Target, a CheY-like chemotaxis protein from Sphaerisporangium: MIVDDNDHFLTVAGRVLDRGEVRVVGVSRGPDAMERFLELDPDVALVDVELGDGDGFELAERLCRAVRHRAPCVILISARDGRDVADLVEESSAVAFVAKADLSVETILAVVRATGCHSAV

Starting nanobody binder, numbered sequentially along its chain: QVQLQESGGGLVQAGGSLRLSCTASGRTSNYPVMGWFRQAPGKDREFVAAINSDGDIIDNAGSVKGRFTISRDNAKNTVYLQMNSLKPEDTAVYYCAATKIVFGTNPEEYSYWGQGTQVTVSS

Predicted structure:
């Protein structure tokens, strides 16, 4: 699942990331992200740190708390430099941060394998 | 908390080789990225190399020019830096580091740091 308030990004990322071992089961502009997450039960959620009127870090915490039977796989994404958000990323319950320019199927799979998220707790 | 423990530093002649090791320990999930930085006296920390758990590598080709190789043993939670064809300008304290930021090359992006190990390359 991909959460971003940018419709163009949602369209492009939804197409590019929907290949190989990864399926994009849904997208959200942000306001309906929790409802969509609970409905779709995705293995991974990509959450933009800037969601227009919303806070992507706050949403990521809510999504992580909603997962009860396994380690949550929430990955923060941004067009911003990781240096600008490093402290907030470390404090978050998200397992990783990926700059949008580095986002790919391979990067997502590498994060899941490296962190052991999605595994039963 | 992740704890990083470095080993393998020392004194070596120019043209020689060293292998640094960094072992991660702790009860938390593995970090997606581990890497090496170095700091020569009077200089800022310089990115050397990083590797994720799938073996994808980023290195500082400008300063190490293919002389250094990073590798990872996931079973041991250990990252290695093989340093070949060492030069006096490679003399520095070498730091192991870990981060959640994928492909991070700046020190500000790394959350955990080892204590550093001294590498001294004599003429």

Every structure and binding outcome described here comes from computational prediction rather than measurement.

## Step 1: Tyr31

Does serine in place of the binder's Tyr31 reduce predicted affinity? No, it leaves it about the same. Tyrosine lies against the target's Glu90 and hydrogen-bonds to it, while serine makes no lasting contact, so that interaction appears dispensable. The starting design remains the template, the best design so far, on which each step builds.

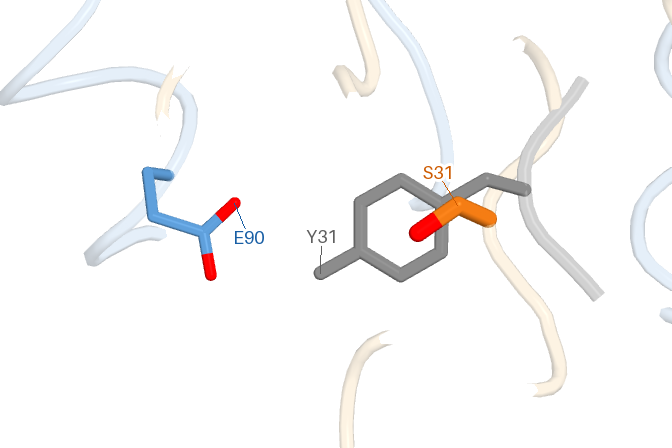
Serine in place of Tyr31 near target Glu90, with the old side chain gray, the new one orange and the target blue. The close-ups each come from a single predicted structure, whose polar contacts are dashed; a bond that most other predictions lack is treated as absent in the text.

## Step 2: Ile101

Is arginine in place of Ile101 better, worse or a tie for predicted binding? Far worse. Isoleucine nestles against the target's Gly82, Ala86 and Phe97, whereas the variant cannot be placed reliably on the target. This nonpolar patch probably suits a long, charged side chain poorly.

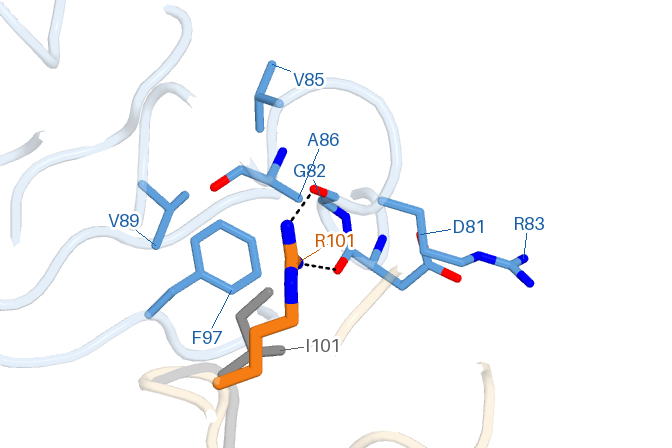
Arginine in place of Ile101, with target Gly82, Ala86, Val89 and Phe97.

## Step 3: Asn106 and Tyr112

Would threonine in place of Asn106, with aspartate in place of Tyr112, improve on the template? No, the prediction is a lateral move. Threonine keeps the contact with target Arg83, while aspartate trades a hydrogen bond to target Glu90 for a like charge beside it. Binder Tyr31 and Glu109 also lose some packing, so this region seems forgiving. Neither change is kept.

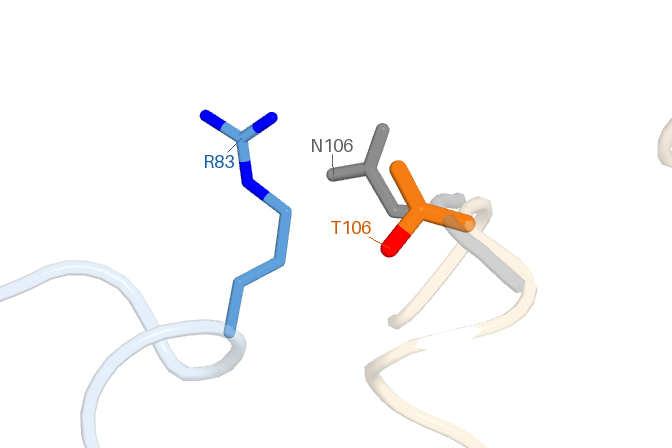
Threonine in place of Asn106, beside target Arg83.

## Step 4: Lys100 and Val102

In what direction, if any, would glycine in place of Lys100 and glutamate in place of Val102 move predicted binding? Sharply downward. Both original residues form backbone hydrogen bonds with Phe97, in a target strand, and rest against target valines. The variant has no dependable bound arrangement. Glycine may loosen the backbone pairing and glutamate may bury a charge, but their effects cannot be separated.

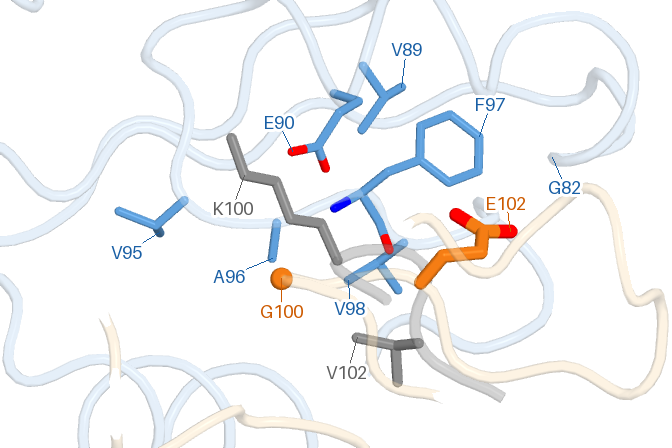
Glycine in place of Lys100 and glutamate in place of Val102, overlaid on the template's pose near target Val89, Phe97 and Val98.

## Step 5: Val102 and Asn106

May one ask whether glycine in place of Val102, with valine in place of Asn106, loosens the binder's modelled hold? Yes, greatly. In the template these positions touch target Val98 and Arg83 respectively; the variant yields no convincing complex. Since position 106 tolerates threonine, losing the side chain at 102 is the likelier cause, though it is not tested alone.

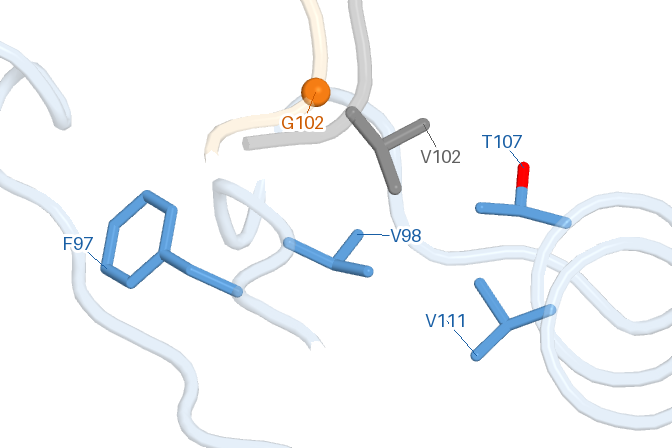
Glycine in place of Val102, with target Phe97, Val98, Thr107 and Val111.

## Step 6: Lys100 and Asn106

With histidine in place of Lys100 and aspartate in place of Asn106, is predicted binding worse than the template's? Yes, far worse. Lysine's side chain hydrogen-bonds to the backbone of target Ser92 and Ala94, and asparagine touches target Arg83. The variant's placement is uncertain. Histidine may lack lysine's reach, but this pair alone cannot show which change matters.

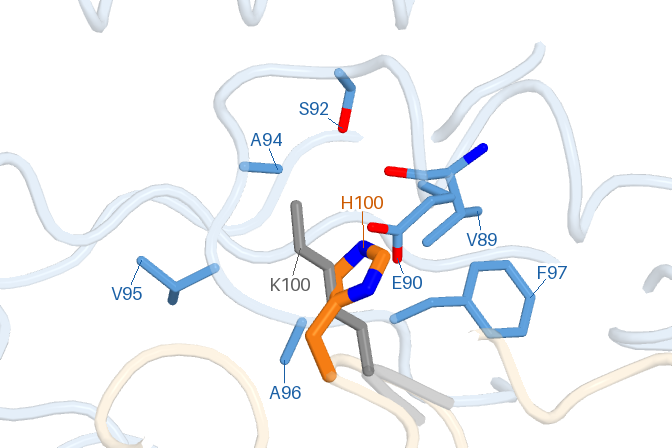
Histidine in place of Lys100, overlaid on the template's pose near target Val89, Ser92 and Ala94.

## Step 7: Asn52

Does leucine in place of Asn52 reduce predicted affinity? No, it raises it greatly. Both residues only graze target Ala110, although binder Phe103 gains contact with target Thr107. Leucine might help settle the binding loops, but the contacts do not explain so large a gain. This variant becomes the template.

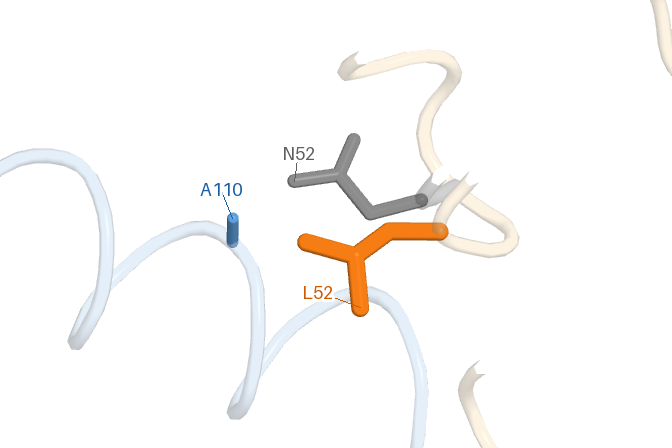
Leucine in place of Asn52, near target Ala110.

## Step 8: Tyr31 and Phe103

How does valine in place of Tyr31, with leucine in place of Phe103, rate: better, worse or a tie? Far worse, by prediction. Valine loses contact with target Glu90, and leucine keeps target Asp102 but misses Thr107. Because serine is tolerated at 31, suspicion falls on the missing ring at 103, although valine could contribute.

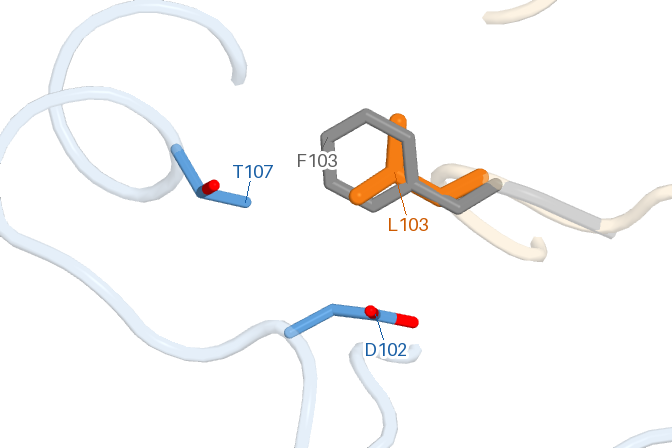
Leucine in place of Phe103, with target Asp102 and Thr107.

## Step 9: Ile57

Would valine in place of Ile57 improve on the template? No, computed binding is about level. Neither residue touches the target consistently, so trimming one carbon here probably matters little. The template keeps isoleucine.

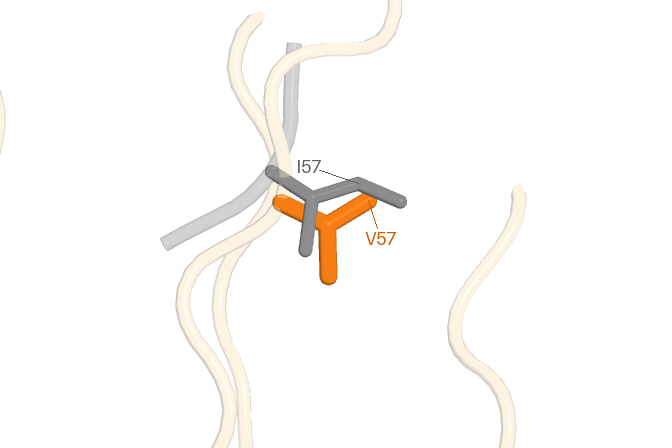
Valine in place of Ile57, with no target residue close enough to draw.

## Step 10: Asn106

Which way, if any, would aspartate in place of Asn106 move predicted binding? It stays roughly put, and the change is not kept. Aspartate preserves the packing against target Arg83 and adds a salt bridge, whose benefit may be offset by the cost of shedding water. This tie also points to histidine as the likely problem in step 6.

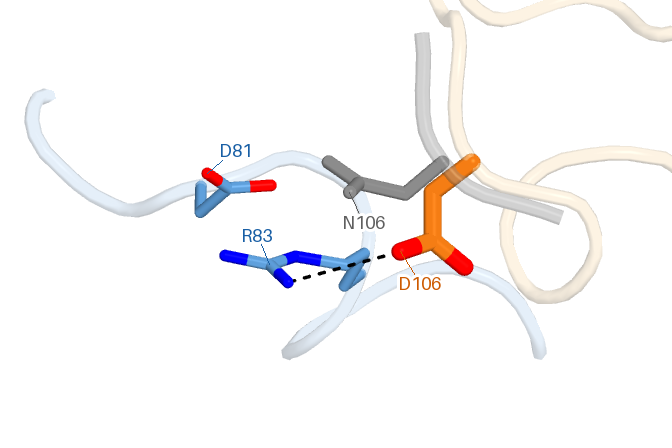
Aspartate in place of Asn106, with target Asp81 and Arg83.

## Step 11: Tyr31 and Lys100

Do tryptophan in place of Tyr31 and glutamine in place of Lys100 weaken the binder's expected hold? Yes, severely. Tyrosine engages target Glu90 and lysine reaches the target loop at Ser92 and Ala94, but no trustworthy complex emerges for the variant. Shorter, uncharged glutamine may serve that loop poorly, though tryptophan's bulk could also interfere.

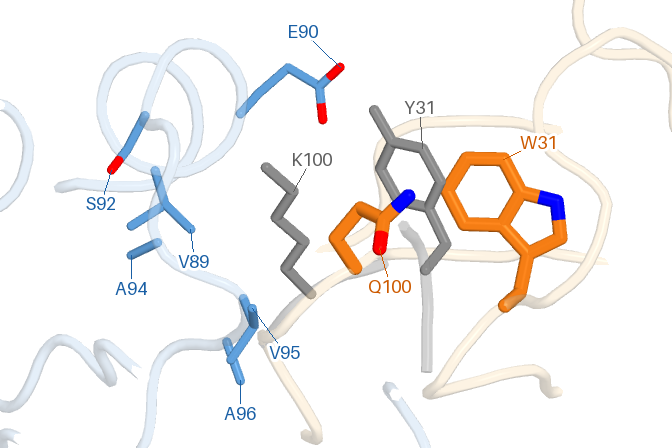
Glutamine in place of Lys100 and tryptophan in place of Tyr31, overlaid on the template's pose near target Glu90, Ser92 and Ala94.

## Step 12: Ile101 and Glu109

Is a variant with threonine in place of Ile101 and aspartate in place of Glu109 predicted to bind worse than the template? Yes, much worse. Isoleucine covers the target patch around Ala86, and glutamate lies against target Gly82 and Arg83; the variant's position is unresolved. Smaller, polar threonine plausibly suits that patch badly, echoing step 2, but aspartate may share responsibility.

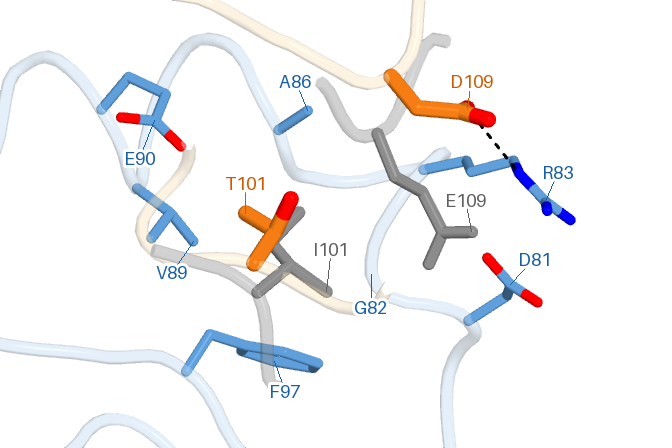
Threonine in place of Ile101 and aspartate in place of Glu109, with target Gly82, Arg83, Ala86 and Phe97.

## Step 13: Ser29

Does proline in place of Ser29 reduce computed affinity? No, it is much the same. Serine only brushes target Thr115 and proline has no stable contact, so there seems little to lose. Binder Lys100 picks up target Val95 without evident benefit, and the template stands.

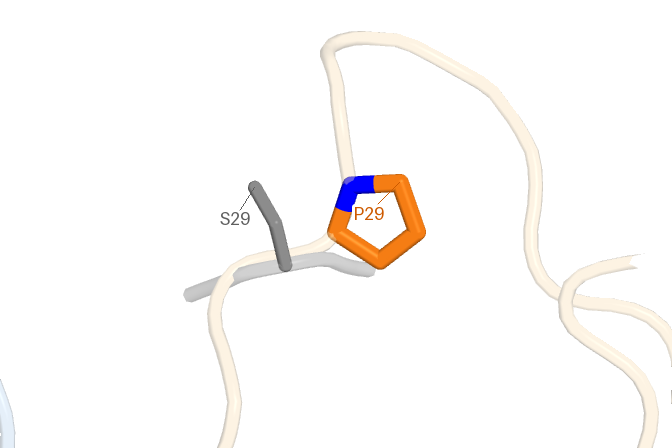
Proline in place of Ser29, with no target residue near enough to show.

## Step 14: Phe103 and Asn106

Better, worse or tie: which describes valine in place of Phe103 together with serine in place of Asn106? Worse, in the prediction. Serine still touches target Arg83, while valine retains target Asp102 and loses Thr107. Given the tolerance at 106, the result suggests, as step 8 does, that a broad aromatic ring at 103 fits better than a smaller aliphatic group.

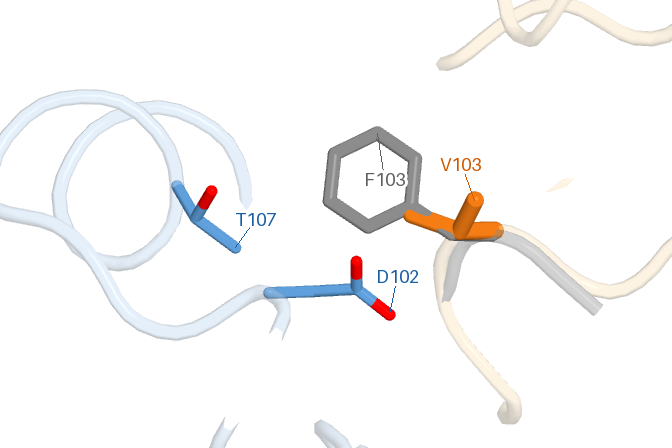
Valine in place of Phe103, with target Asp102 and Thr107.

## Step 15: Lys100

Would isoleucine in place of Lys100 improve on the template? No, it is a predicted setback. Isoleucine keeps the target's Val89 and Phe97 and adds Val95 and Ala96, but forfeits the hydrogen bonds to Ser92 and Ala94. Binder Tyr31, Phe103 and Tyr112 also lose interactions. Extra nonpolar packing apparently cannot replace lysine's amino group.

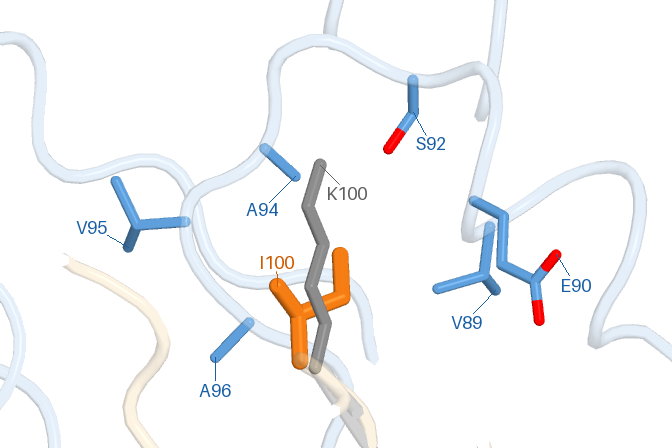
Isoleucine in place of Lys100, with target Val89, Ser92, Ala94, Val95 and Ala96.

## Step 16: Asp54

In what direction, if any, would asparagine in place of Asp54 shift modelled binding? In no clear direction. The salt bridge to target Arg113 gives way to packing against target Ala110. Binder Lys100 and Tyr112 gain packing, while Phe103 loses target Thr107. Neither lost interaction seems essential, although the gains may compensate. The template keeps aspartate.

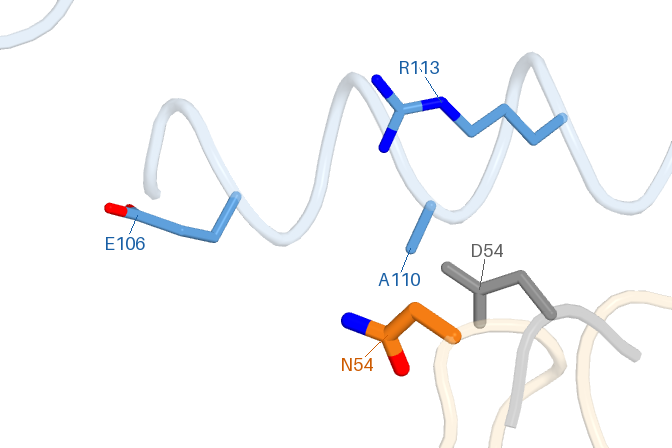
Asparagine in place of Asp54, with target Glu106, Ala110 and Arg113.

## Step 17: Ser53 and Val102

Might arginine in place of Ser53, with isoleucine in place of Val102, loosen the predicted hold? No, it becomes firmer. Arginine stays against target Ala114 but lacks serine's hydrogen bond to its backbone. Isoleucine preserves the pairing with target Phe97 and extends its packing from Val98 to Ala96 and Val111. At target Glu90, binder Arg27 gains a salt bridge and Tyr112 gains packing. Fuller coverage of the nonpolar surface is a plausible reason, but neither change is isolated. Both enter the template.

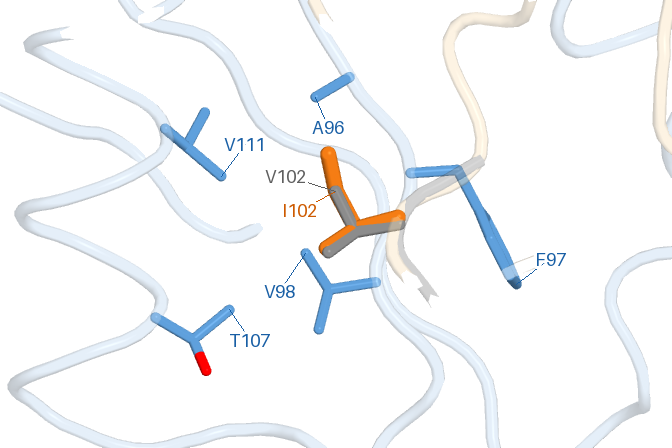
Isoleucine in place of Val102, with target Ala96, Phe97, Val98 and Val111.

## Step 18: Lys100

Is the variant with valine in place of Lys100 expected to bind worse than the template? Yes, far worse. Valine retains only the backbone bond to target Phe97, losing both the packing against Val89 and the hydrogen bonds to Ser92 and Ala94. Binder Asp54 also loses target Ala110. Valine seems to supply neither the length nor the polar tip this site favors, so lysine stays.

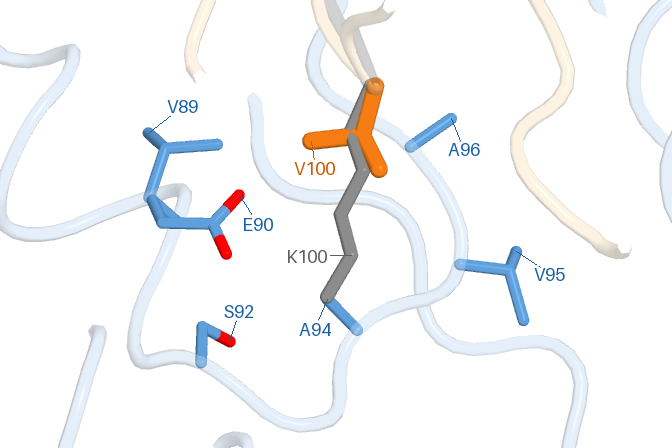
Valine in place of Lys100, with target Val89, Ser92 and Ala94.

## What the target wants

The best design carries leucine in place of Asn52, arginine in place of Ser53 and isoleucine in place of Val102. It is predicted to bind far better than the starting design, with a confidently modelled interface.

Its sequence: QVQLQESGGGLVQAGGSLRLSCTASGRTSNYPVMGWFRQAPGKDREFVAAILRDGDIIDNAGSVKGRFTISRDNAKNTVYLQMNSLKPEDTAVYYCAATKIIFGTNPEEYSYWGQGTQVTVSS

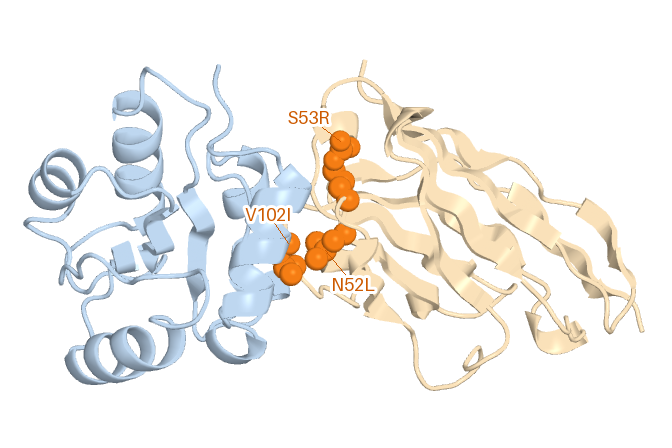
The whole final complex, with the target pale blue, the binder pale orange and the side chains that differ from the start as orange spheres.

The predictions favor an interface carried by binder residues 100 to 103 of the CDR3 loop, whose backbone pairs with the target strand at Phe97. Position 100 does best with lysine, which lies along target Val89 and hydrogen-bonds to the loop beyond. The favored partners for the neighboring nonpolar surfaces are isoleucine at 101 and a branched hydrophobic residue at 102, followed by an aromatic ring at 103, though the evidence at 102 and 103 comes from paired changes. Leucine at 52 is strongly favored for reasons the contacts leave open.

The predictions argue against replacing Lys100 or putting arginine at 101 and, less certainly, against smaller or more polar side chains at 101 to 103. Individual polar contacts with the target's Arg83, Glu90 and Arg113 appear more negotiable, since gaining or losing one can leave predicted binding about where it is.